# Fitting an antibody to the strands of a deaminase-reductase domain

An isoleucine sits on one of this target's strands, with the antibody's first and second light-chain loops gathered around it. The target is a bacterial bifunctional deaminase-reductase C-terminal domain-containing protein from Gammaproteobacteria, and the binder is an antibody Fv. Every structure and binding verdict here comes from computation, not experiment.

Target sequence: MFGLGKQRLSLSTKECELIDNQISEVLHNVMARLISGDFLVAGGTSVLIKKYEIDSRPLIISICDDGVVDIAGQEKNVESISSLLRKNQ

Starting antibody: VH: QVHLQQSGAELLRPGTSVKMSCKASGYTFTDFWIGWTKQRPGHGLEWIGDIDPEDGDTNYNEKFKGKATLTADKSSSTAYMQFSSLTSEDSAIYYCARRDSKSPYIYITGYWGQGTSVTVSS VL: DIILTQDELSNPVTSGESVSISCRSSKSVVNSLGFDVLNWFLQRPGQSPQLLIYLALLRLSGVSDRFSGSGSGTDFTLEISRVKAEDVGVYYCQQTLGSPRTFGGGTKLEIK

Structure prediction before any mutation:
Amino acid sequence: MFGLGKQRLSLSTKECELIDNQISEVLHNVMARLISGDFLVAGGTSVLIKKYEIDSRPLIISICDDGVVDIAGQEKNVESISSLLRKNQ
Amino acid sequence: QVHLQQSGAELLRPGTSVKMSCKASGYTFTDFWIGWTKQRPGHGLEWIGDIDPEDGDTNYNEKFKGKATLTADKSSSTAYMQFSSLTSEDSAIYYCARRDSKSPYIYITGYWGQGTSVTVSS
Amino acid sequence: DIILTQDELSNPVTSGESVSISCRSSKSVVNSLGFDVLNWFLQRPGQSPQLLIYLALLRLSGVSDRFSGSGSGTDFTLEISRVKAEDVGVYYCQQTLGSPRTFGGGTKLEIK
Repeated sequence: MFGLGKQRLSLSTKECELIDNQISEVLHNVMARLISGDFLVAGGTSVLIKKYEIDSRPLIISICDDGVVDIAGQEKNVESISSLLRKNQ
Repeated sequence: QVHLQQSGAELLRPGTSVKMSCKASGYTFTDFWIGWTKQRPGHGLEWIGDIDPEDGDTNYNEKFKGKATLTADKSSSTAYMQFSSLTSEDSAIYYCARRDSKSPYIYITGYWGQGTSVTVSS
Repeated sequence: DIILTQDELSNPVTSGESVSISCRSSKSVVNSLGFDVLNWFLQRPGQSPQLLIYLALLRLSGVSDRFSGSGSGTDFTLEISRVKAEDVGVYYCQQTLGSPRTFGGGTKLEIK
């Protein structure tokens, strides 16, 4: 059930801080709740990992310092969030 | 560039000991734990233990307590693993790897040494 | 100990096809932060293990987007699209929730 994402979104390095703010704003607007976060190094990059809950379903966001952002979760939620992120650009 | 260089192959007799090394470069050695993994042909991968080079703290797989001893030398940026009382079951390839997280909740290893082959023959 | 079971692939894979590799855990690998602490590695012949996927779902920087992880709790899948000759090797899942940390028995990928 948790972490069943079928779709990933990758963004440029230079959009990383902007995308973190955009993601937080979009998730706030859909009443998502931040559950937890952690920080690690993966493959030579620093990664911020956040877990949210939306409609009682998990959504996992990873934000790399090289600008790559992954969104994993229920397919409908991933598609919805990805669409909203593109519109907010 | 992060690199882990392991010591060369060992051919040993049963009942002896071996000490193998893992020299780290390209990063601050004391910032990341080093883990050790055993690979026997046909038996897959087994985690042995981890060491924190900063203070020498260790975590061992219970199976290897008393068998494996992990140490680290800050001045040479080198981690060591010693096996005692060797048997043919210790014939394997041994890998060191850097734990790429300081978080106690997440364990990943993105950088691996090339392996040290140990052969124990009667 | 947490036991990870990986099935064998029944046949060699044709280059360009997709393949799914399963990993089943004897108990949930969800940690106190709610993450599935399950990793996927590829070991090519004669090489060290290479980390591909961590936390069940996240691709390591520099790993091809042909690799995709899915699943949660106890059932996990690694999917490889458009299989290439460089994908040949043994795939291992690893859980890091329990002590000892354990690996699955491996799934060998061959191309005909």

Numbering runs sequentially along each chain. Antibody residues are labelled heavy-chain or light-chain, and unlabelled residues are the target's. Each trial edits the template, meaning the best design so far.

## The second light-chain loop

Q: Light-chain Leu60 rests against the target's Ala42 and Gly43. Is L60P predicted to improve on the template?

A: No, it is a step backward. The variant has no reliable pose, so contacts cannot explain why.

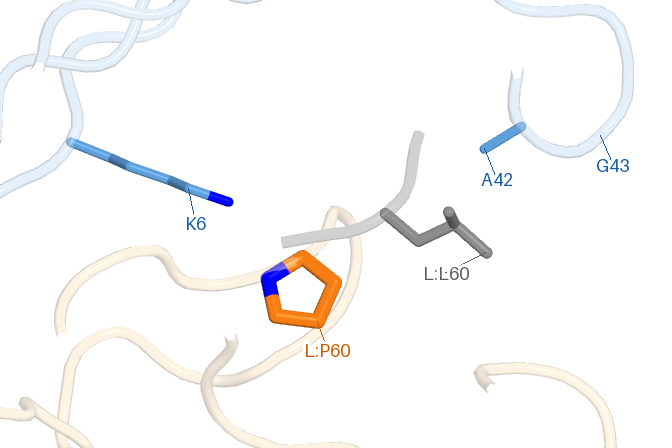
Light-chain L60P near Ala42 and Gly43, with the old side chain gray, the new one orange and target residues blue. Only one of the repeated predictions is pictured each time, with dashes for its possible hydrogen bonds; the text counts only contacts that most of the models share.

Q: Light-chain Leu57 touches Ala72, and its backbone hydrogen-bonds to Arg8. With L57R, would predicted binding get stronger?

A: No, it would weaken. The pose is uncertain, though another positive charge near Arg8 may be unwelcome.

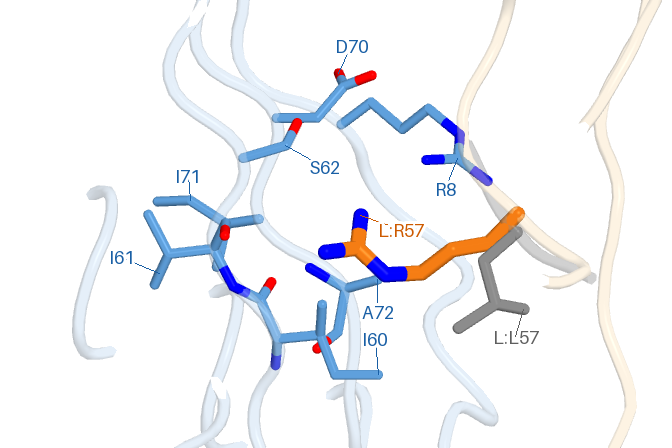
Light-chain L57R, laid onto the earlier pose, near Arg8, Asp70 and Ala72.

## Around Asp38 and Val41

Q: Heavy-chain Phe32 lies against Val41, and heavy-chain Ser103 hydrogen-bonds to Asp38. Briefly: F32Y with S103T, and predicted binding?

A: The pair impairs it. Both edits are modest, and without a dependable pose neither can be singled out.

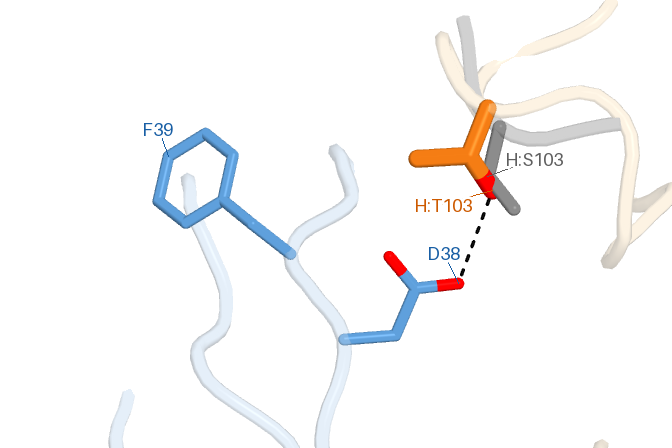
Heavy-chain S103T beside Asp38 and Phe39.

Q: Heavy-chain Asp100 shares a backbone hydrogen bond with Val41, light-chain Leu55 touches Ile49, and light-chain Arg59 sits near the like-charged Arg8. True or false: heavy-chain D100I with light-chain L55F and R59Y strengthens predicted binding.

A: False; it gets weaker. The model cannot place this variant reliably, and any benefit from removing the like charge stays hidden.

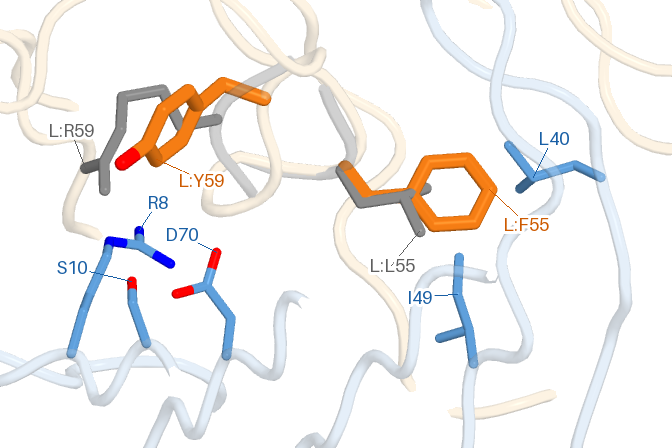
Light-chain R59Y and L55F, laid onto the earlier pose, near Arg8 and Ile49.

Q: Heavy-chain Ser103 bonds to Asp38, while heavy-chain Ile106 leans on Asp38 and Leu40. Does S103Y with I106M raise, lower or preserve predicted binding?

A: It lowers it. No clear pose emerges, but tyrosine may be too long to replace serine's close-range bond.

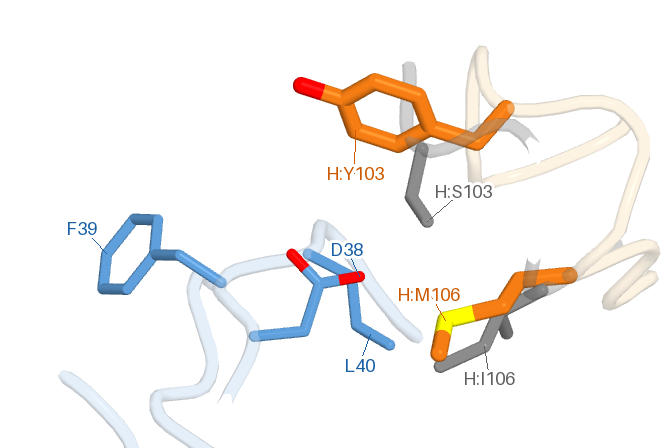
Heavy-chain I106M and S103Y beside Asp38, Phe39 and Leu40.

Q: Heavy-chain Ser103 pairs with Asp38, and light-chain Leu60 covers Ala42 and Gly43. Are heavy-chain S103H and light-chain L60E together a predicted improvement?

A: No, a step backward, with an unresolved pose. Histidine could crowd Asp38, or glutamate could be ill suited to its nonpolar neighbours.

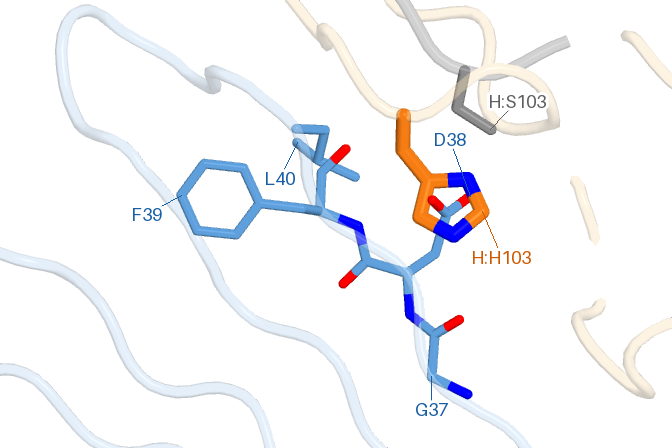
Heavy-chain S103H, laid onto the earlier pose, near Asp38 and Phe39.

## The Ile49 face and its borders

Q: Light-chain Leu58 touches Ile49 and Ser62. With L58F, would predicted binding get stronger?

A: Yes, much stronger, and this becomes the template. The ring keeps both contacts and reaches Ile60 and Asp70. Light-chain Phe35 also gains Lys50, and light-chain Ser68 hydrogen-bonds to Lys6. A broad, flat side chain probably covers these strands more fully than leucine can.

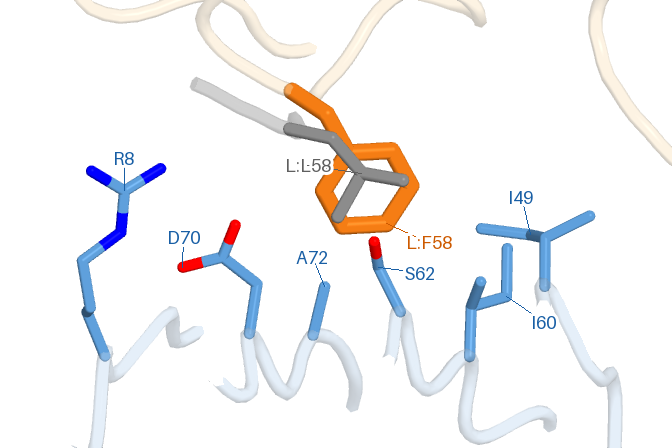
Light-chain L58F among Ile49, Ile60, Ser62 and Asp70.

Q: Heavy-chain Asp100 and Ser103 bond to Val41 and Asp38. Light-chain Leu33 touches Ser36 and Asp38, with a backbone bond to Ser36. Briefly: heavy-chain D100Y and S103Q plus light-chain L33Q, and predicted binding?

A: They impair it badly. The pose is unreliable, perhaps because several hydrogen-bonding positions along one edge change together.

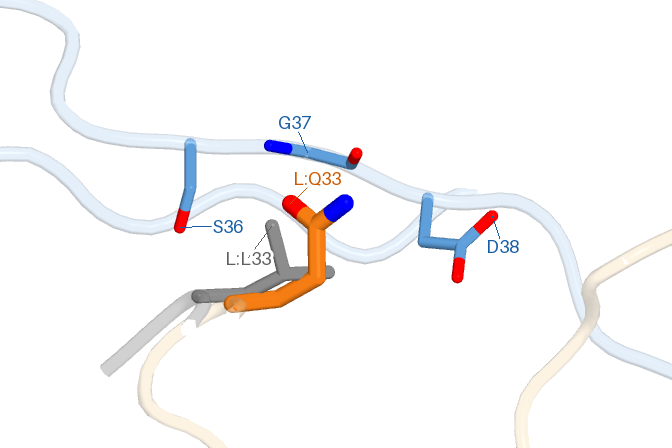
Light-chain L33Q beside Ser36, Gly37 and Asp38.

Q: Light-chain Leu60 still meets Ala42 and Gly43. True or false: L60P strengthens predicted binding in this template.

A: False; it gets weaker. Proline keeps Ala42 but loses Gly43. Light-chain Ser61 picks up Gly43, light-chain Tyr54 bonds to Ser62 and heavy-chain Phe32 contacts Val41, so the contacts do not readily explain the drop.

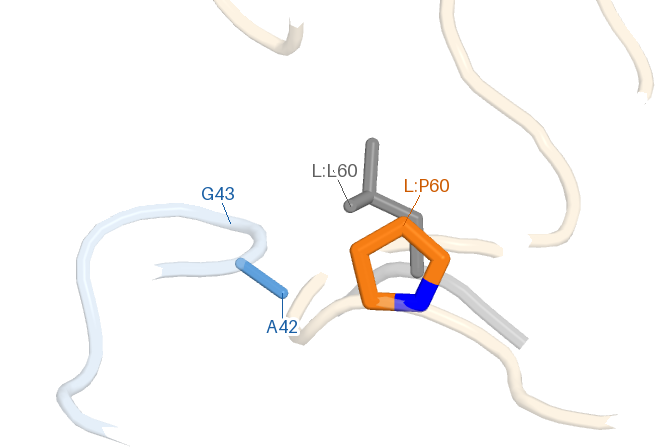
Light-chain L60P beside Ala42 and Gly43.

Q: Light-chain Phe35 spans Ile49, Lys50, Lys51 and Ile60, and light-chain Leu55 also touches Ile49. Does F35Y with L55F raise, lower or preserve predicted binding?

A: It lowers it sharply, leaving no trustworthy pose. Enlarging both side chains may overcrowd Ile49.

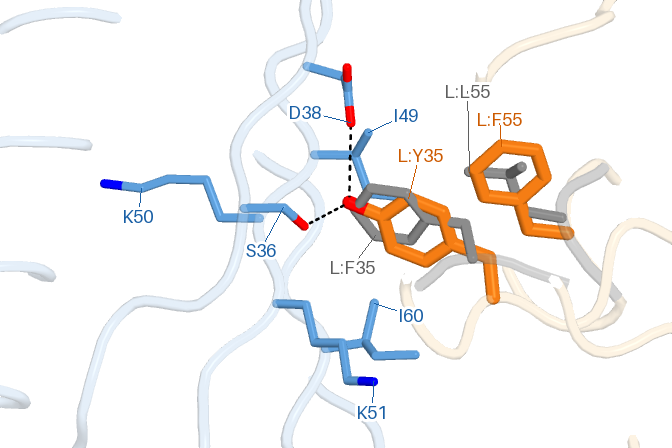
Light-chain F35Y and L55F around Ile49, Lys51 and Ile60.

## The stretch from Val41 to Gly44

Q: Heavy-chain Tyr111 only grazes Gly43 and Gly44, and light-chain Pro100 has no lasting target contact. Are heavy-chain Y111G and light-chain P100T together a predicted improvement?

A: Yes, and both join the template. Neither new residue holds the target, but heavy-chain Phe32 meets Val41, heavy-chain Ile108 meets Leu40, and light-chain Tyr54 bonds to Ser62. The effect looks indirect, perhaps a resettling of the loops, and cannot be assigned to either edit.

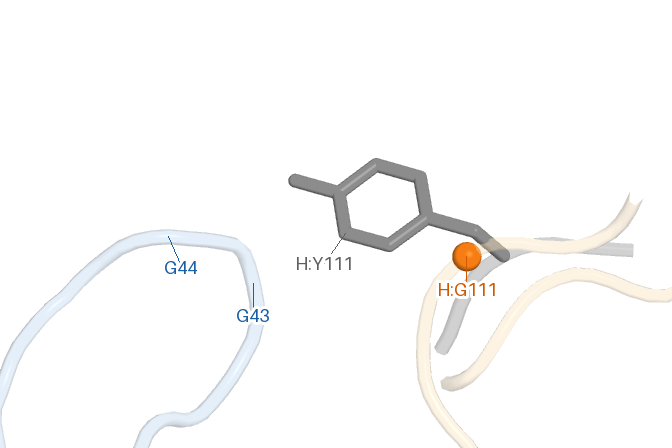
Heavy-chain Y111G near Gly43 and Gly44.

Q: Heavy-chain Asp100 touches Val41 and bonds to its backbone, while heavy-chain Tyr105 brushes Asp38. With D100E and Y105H, would predicted binding get stronger?

A: No, it would stay about the same, so the template stands. Glutamate retains the backbone bond and adds bonds to the backbone of Gly43 and Gly44, while histidine stays marginal. The new bonds may merely offset lost packing against Val41.

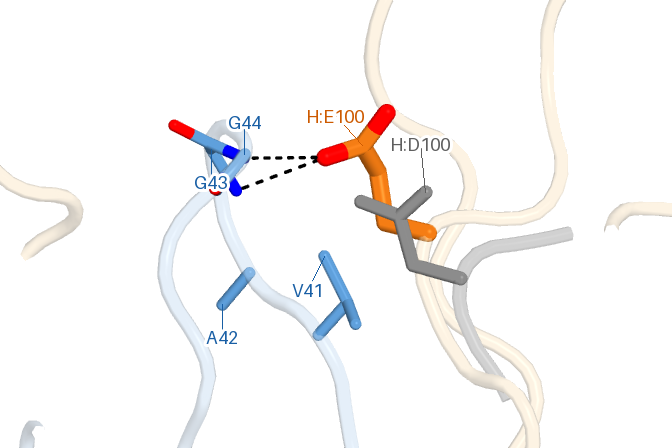
Heavy-chain D100E alongside Val41, Gly43 and Gly44.

Q: Heavy-chain Phe32 contacts Val41, light-chain Leu60 contacts Ala42 and Gly43, and light-chain Ser99 has no stable partner on the target. Briefly: heavy-chain F32Y plus light-chain L60P and S99D, and predicted binding?

A: They improve it, and all are carried forward. Tyrosine only skims Val41, proline keeps Ala42, aspartate finds no steady partner, and light-chain Ser61 gains a bond to Asp66. L60P alone lost on both earlier templates, so its companions or the changed background probably matter.

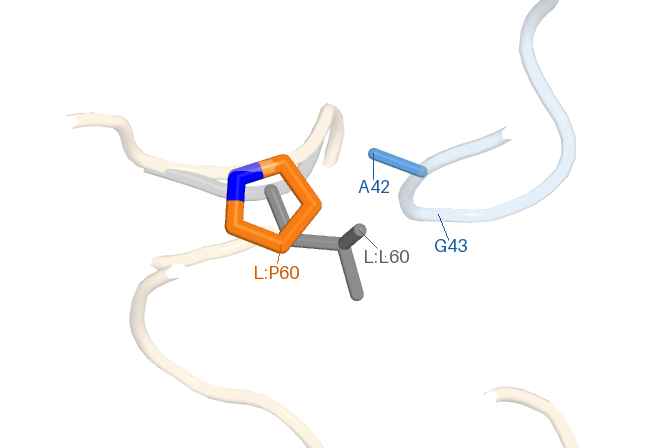
Light-chain L60P next to Ala42 and Gly43.

## The light-chain rim, from Lys6 to Lys51

Q: The backbone of light-chain Leu57 now bonds to Lys6. True or false: L57F strengthens predicted binding.

A: False; it gets far weaker. The ring reaches Ala72, but the Lys6 bond disappears and light-chain Leu33 loses Asp38. Together with L57R, this suggests that larger side chains here unseat the loop.

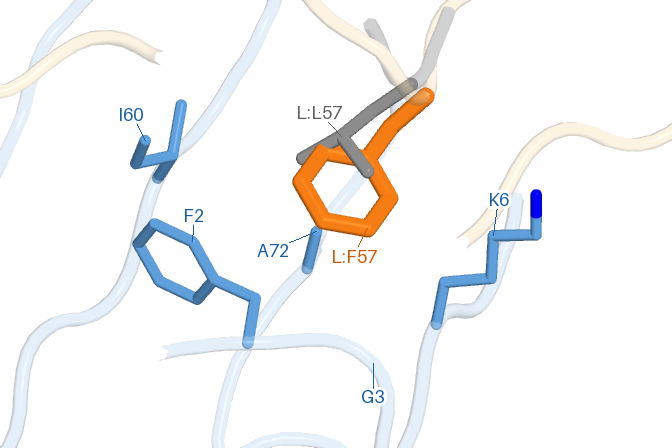
Light-chain L57F near Lys6, Ile60 and Ala72.

Q: Light-chain Gly34 makes a backbone bond to Lys51, light-chain Phe58 covers Ile49, Ile60, Ser62, Asp70 and Ala72, and light-chain Pro60 touches Ala42. Do G34E, F58L and P60L together raise, lower or preserve predicted binding?

A: They lower it greatly. Glutamate keeps the bond and touches Ile35 and Lys51, and light-chain Leu60 regains Gly43. However, light-chain Leu58 holds only Ile49 and Ile60, light-chain Tyr54 loses Leu40 and Ser62, and the Asp66 bond goes. Given the earlier result for L58F alone, losing the ring is a likely contributor.

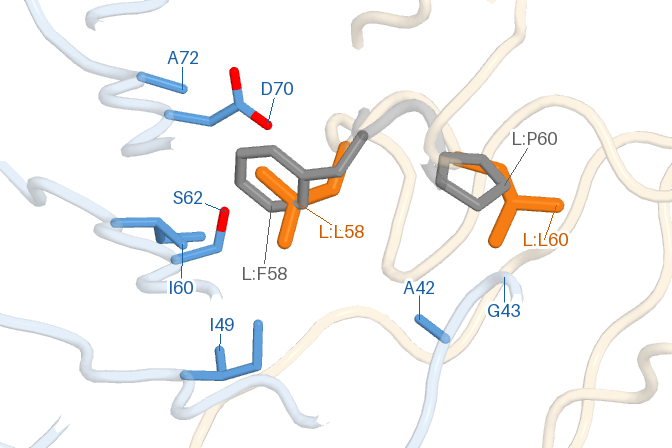
Light-chain F58L and P60L with Ala42, Ile49, Ile60 and Ser62.

Q: Heavy-chain Ser101 lightly touches Phe39 and Leu40, and light-chain Phe35 spans Ile49, Lys50, Lys51 and Ile60. Are heavy-chain S101D and light-chain F35Y together a predicted improvement?

A: No, a large step backward. Aspartate meets Leu40, tyrosine loses both lysines, and the hydrogen bonds to Val41, Asp38 and Ser36 vanish. Either a new negative charge near Asp38 or the added hydroxyl could be displacing this edge.

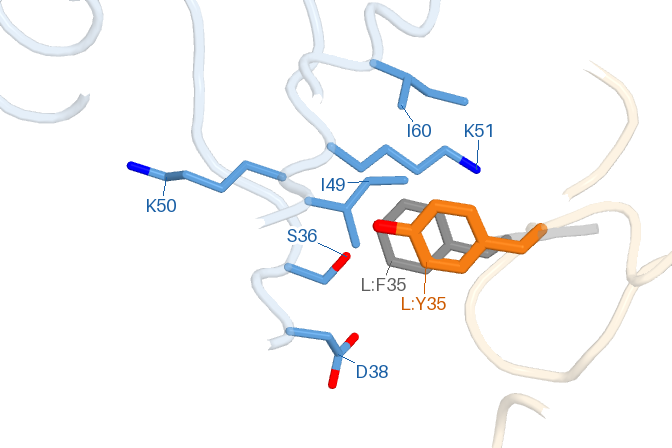
Light-chain F35Y among Ile49, Lys50, Lys51 and Ile60.

Q: Light-chain Phe35 covers that same patch, while light-chain Arg59 lies against Arg8 and bonds to it through the backbone. With F35V and R59W, would predicted binding get stronger?

A: No, it would weaken severely, and the pose is unclear. Valine may be too short for the patch, or tryptophan too bulky beside Arg8.

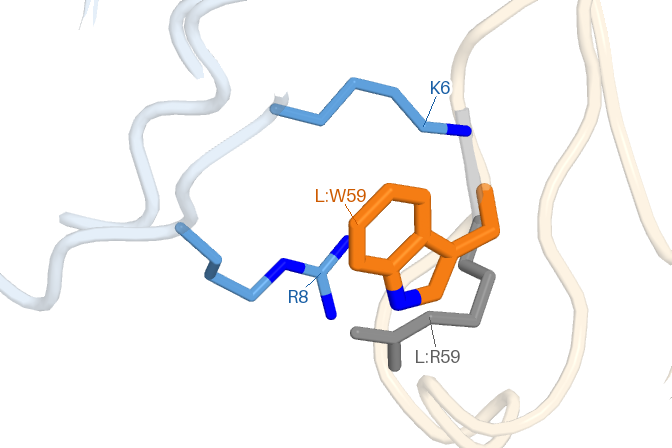
Light-chain R59W near Lys6 and Arg8.

Q: Heavy-chain Tyr32 skims Val41, light-chain Leu33 holds Ser36 and Asp38, and light-chain Phe35 lies across Ile49, Ile60 and the neighbouring lysines. Briefly: heavy-chain Y32Q plus light-chain L33S and F35Y, and predicted binding?

A: They impair it heavily. Glutamine stays marginal, and serine trades the Ser36 and Asp38 contacts for a backbone bond to Lys51. Tyrosine again loses the lysines, and light-chain Leu55 leaves Ile49, although light-chain Ser61 gains Thr45. The first light-chain loop seems to shift, with no one edit clearly responsible.

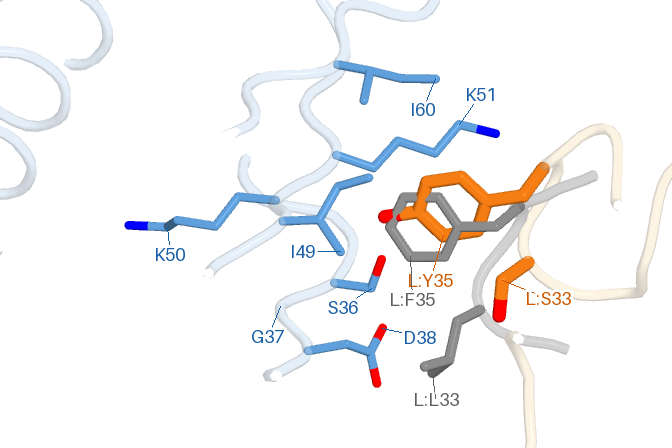
Light-chain F35Y and L33S near Ser36, Asp38, Ile49 and Lys51.

## What this target wants

The best design carries heavy-chain F32Y and Y111G with light-chain L58F, L60P, S99D and P100T. It is predicted to bind far better than the start, with a confidently modelled interface.

Final antibody: VH: QVHLQQSGAELLRPGTSVKMSCKASGYTFTDYWIGWTKQRPGHGLEWIGDIDPEDGDTNYNEKFKGKATLTADKSSSTAYMQFSSLTSEDSAIYYCARRDSKSPYIYITGGWGQGTSVTVSS VL: DIILTQDELSNPVTSGESVSISCRSSKSVVNSLGFDVLNWFLQRPGQSPQLLIYLALFRPSGVSDRFSGSGSGTDFTLEISRVKAEDVGVYYCQQTLGDTRTFGGGTKLEIK

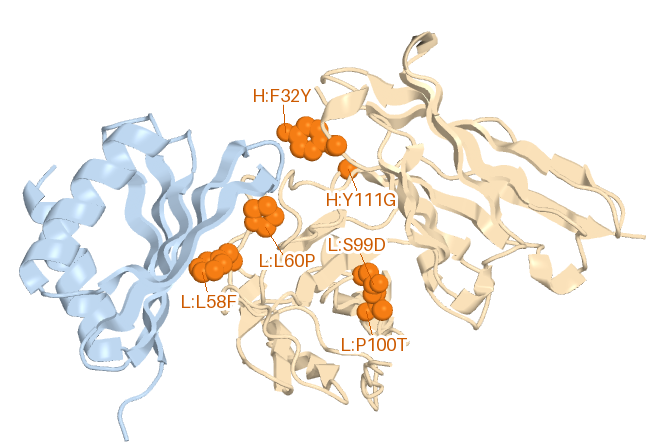
The final complex, with the target pale blue, the binder pale orange and side chains that differ from the start as orange spheres.

The predictions favor nonpolar cover over Ile49 and Ile60. Phenylalanine at light-chain position 58 has the clearest support, as the only edit to win alone. Light-chain Phe35 and Leu55 complete that cover, while light-chain Tyr54 spans Leu40, Ala42 and Val47 and bonds to Ser62.

Around this core, they favor keeping the hydrogen bonds: small heavy-chain Ser103 to Asp38, the backbone of heavy-chain position 100 to Val41, and the backbones of light-chain Leu33, Gly34, Leu57 and Arg59 to Ser36, Lys51, Lys6 and Arg8. Heavy-chain Ile106 and Ile108 supply aliphatic contact with Leu40.

The predictions disfavor larger residues at light-chain position 57, and proline at light-chain position 60 as a lone edit. Every variant replacing heavy-chain Ser103 or light-chain Leu33, Phe35, Leu55 or Arg59 also loses, though always alongside other edits, so those residues are best kept as a precaution.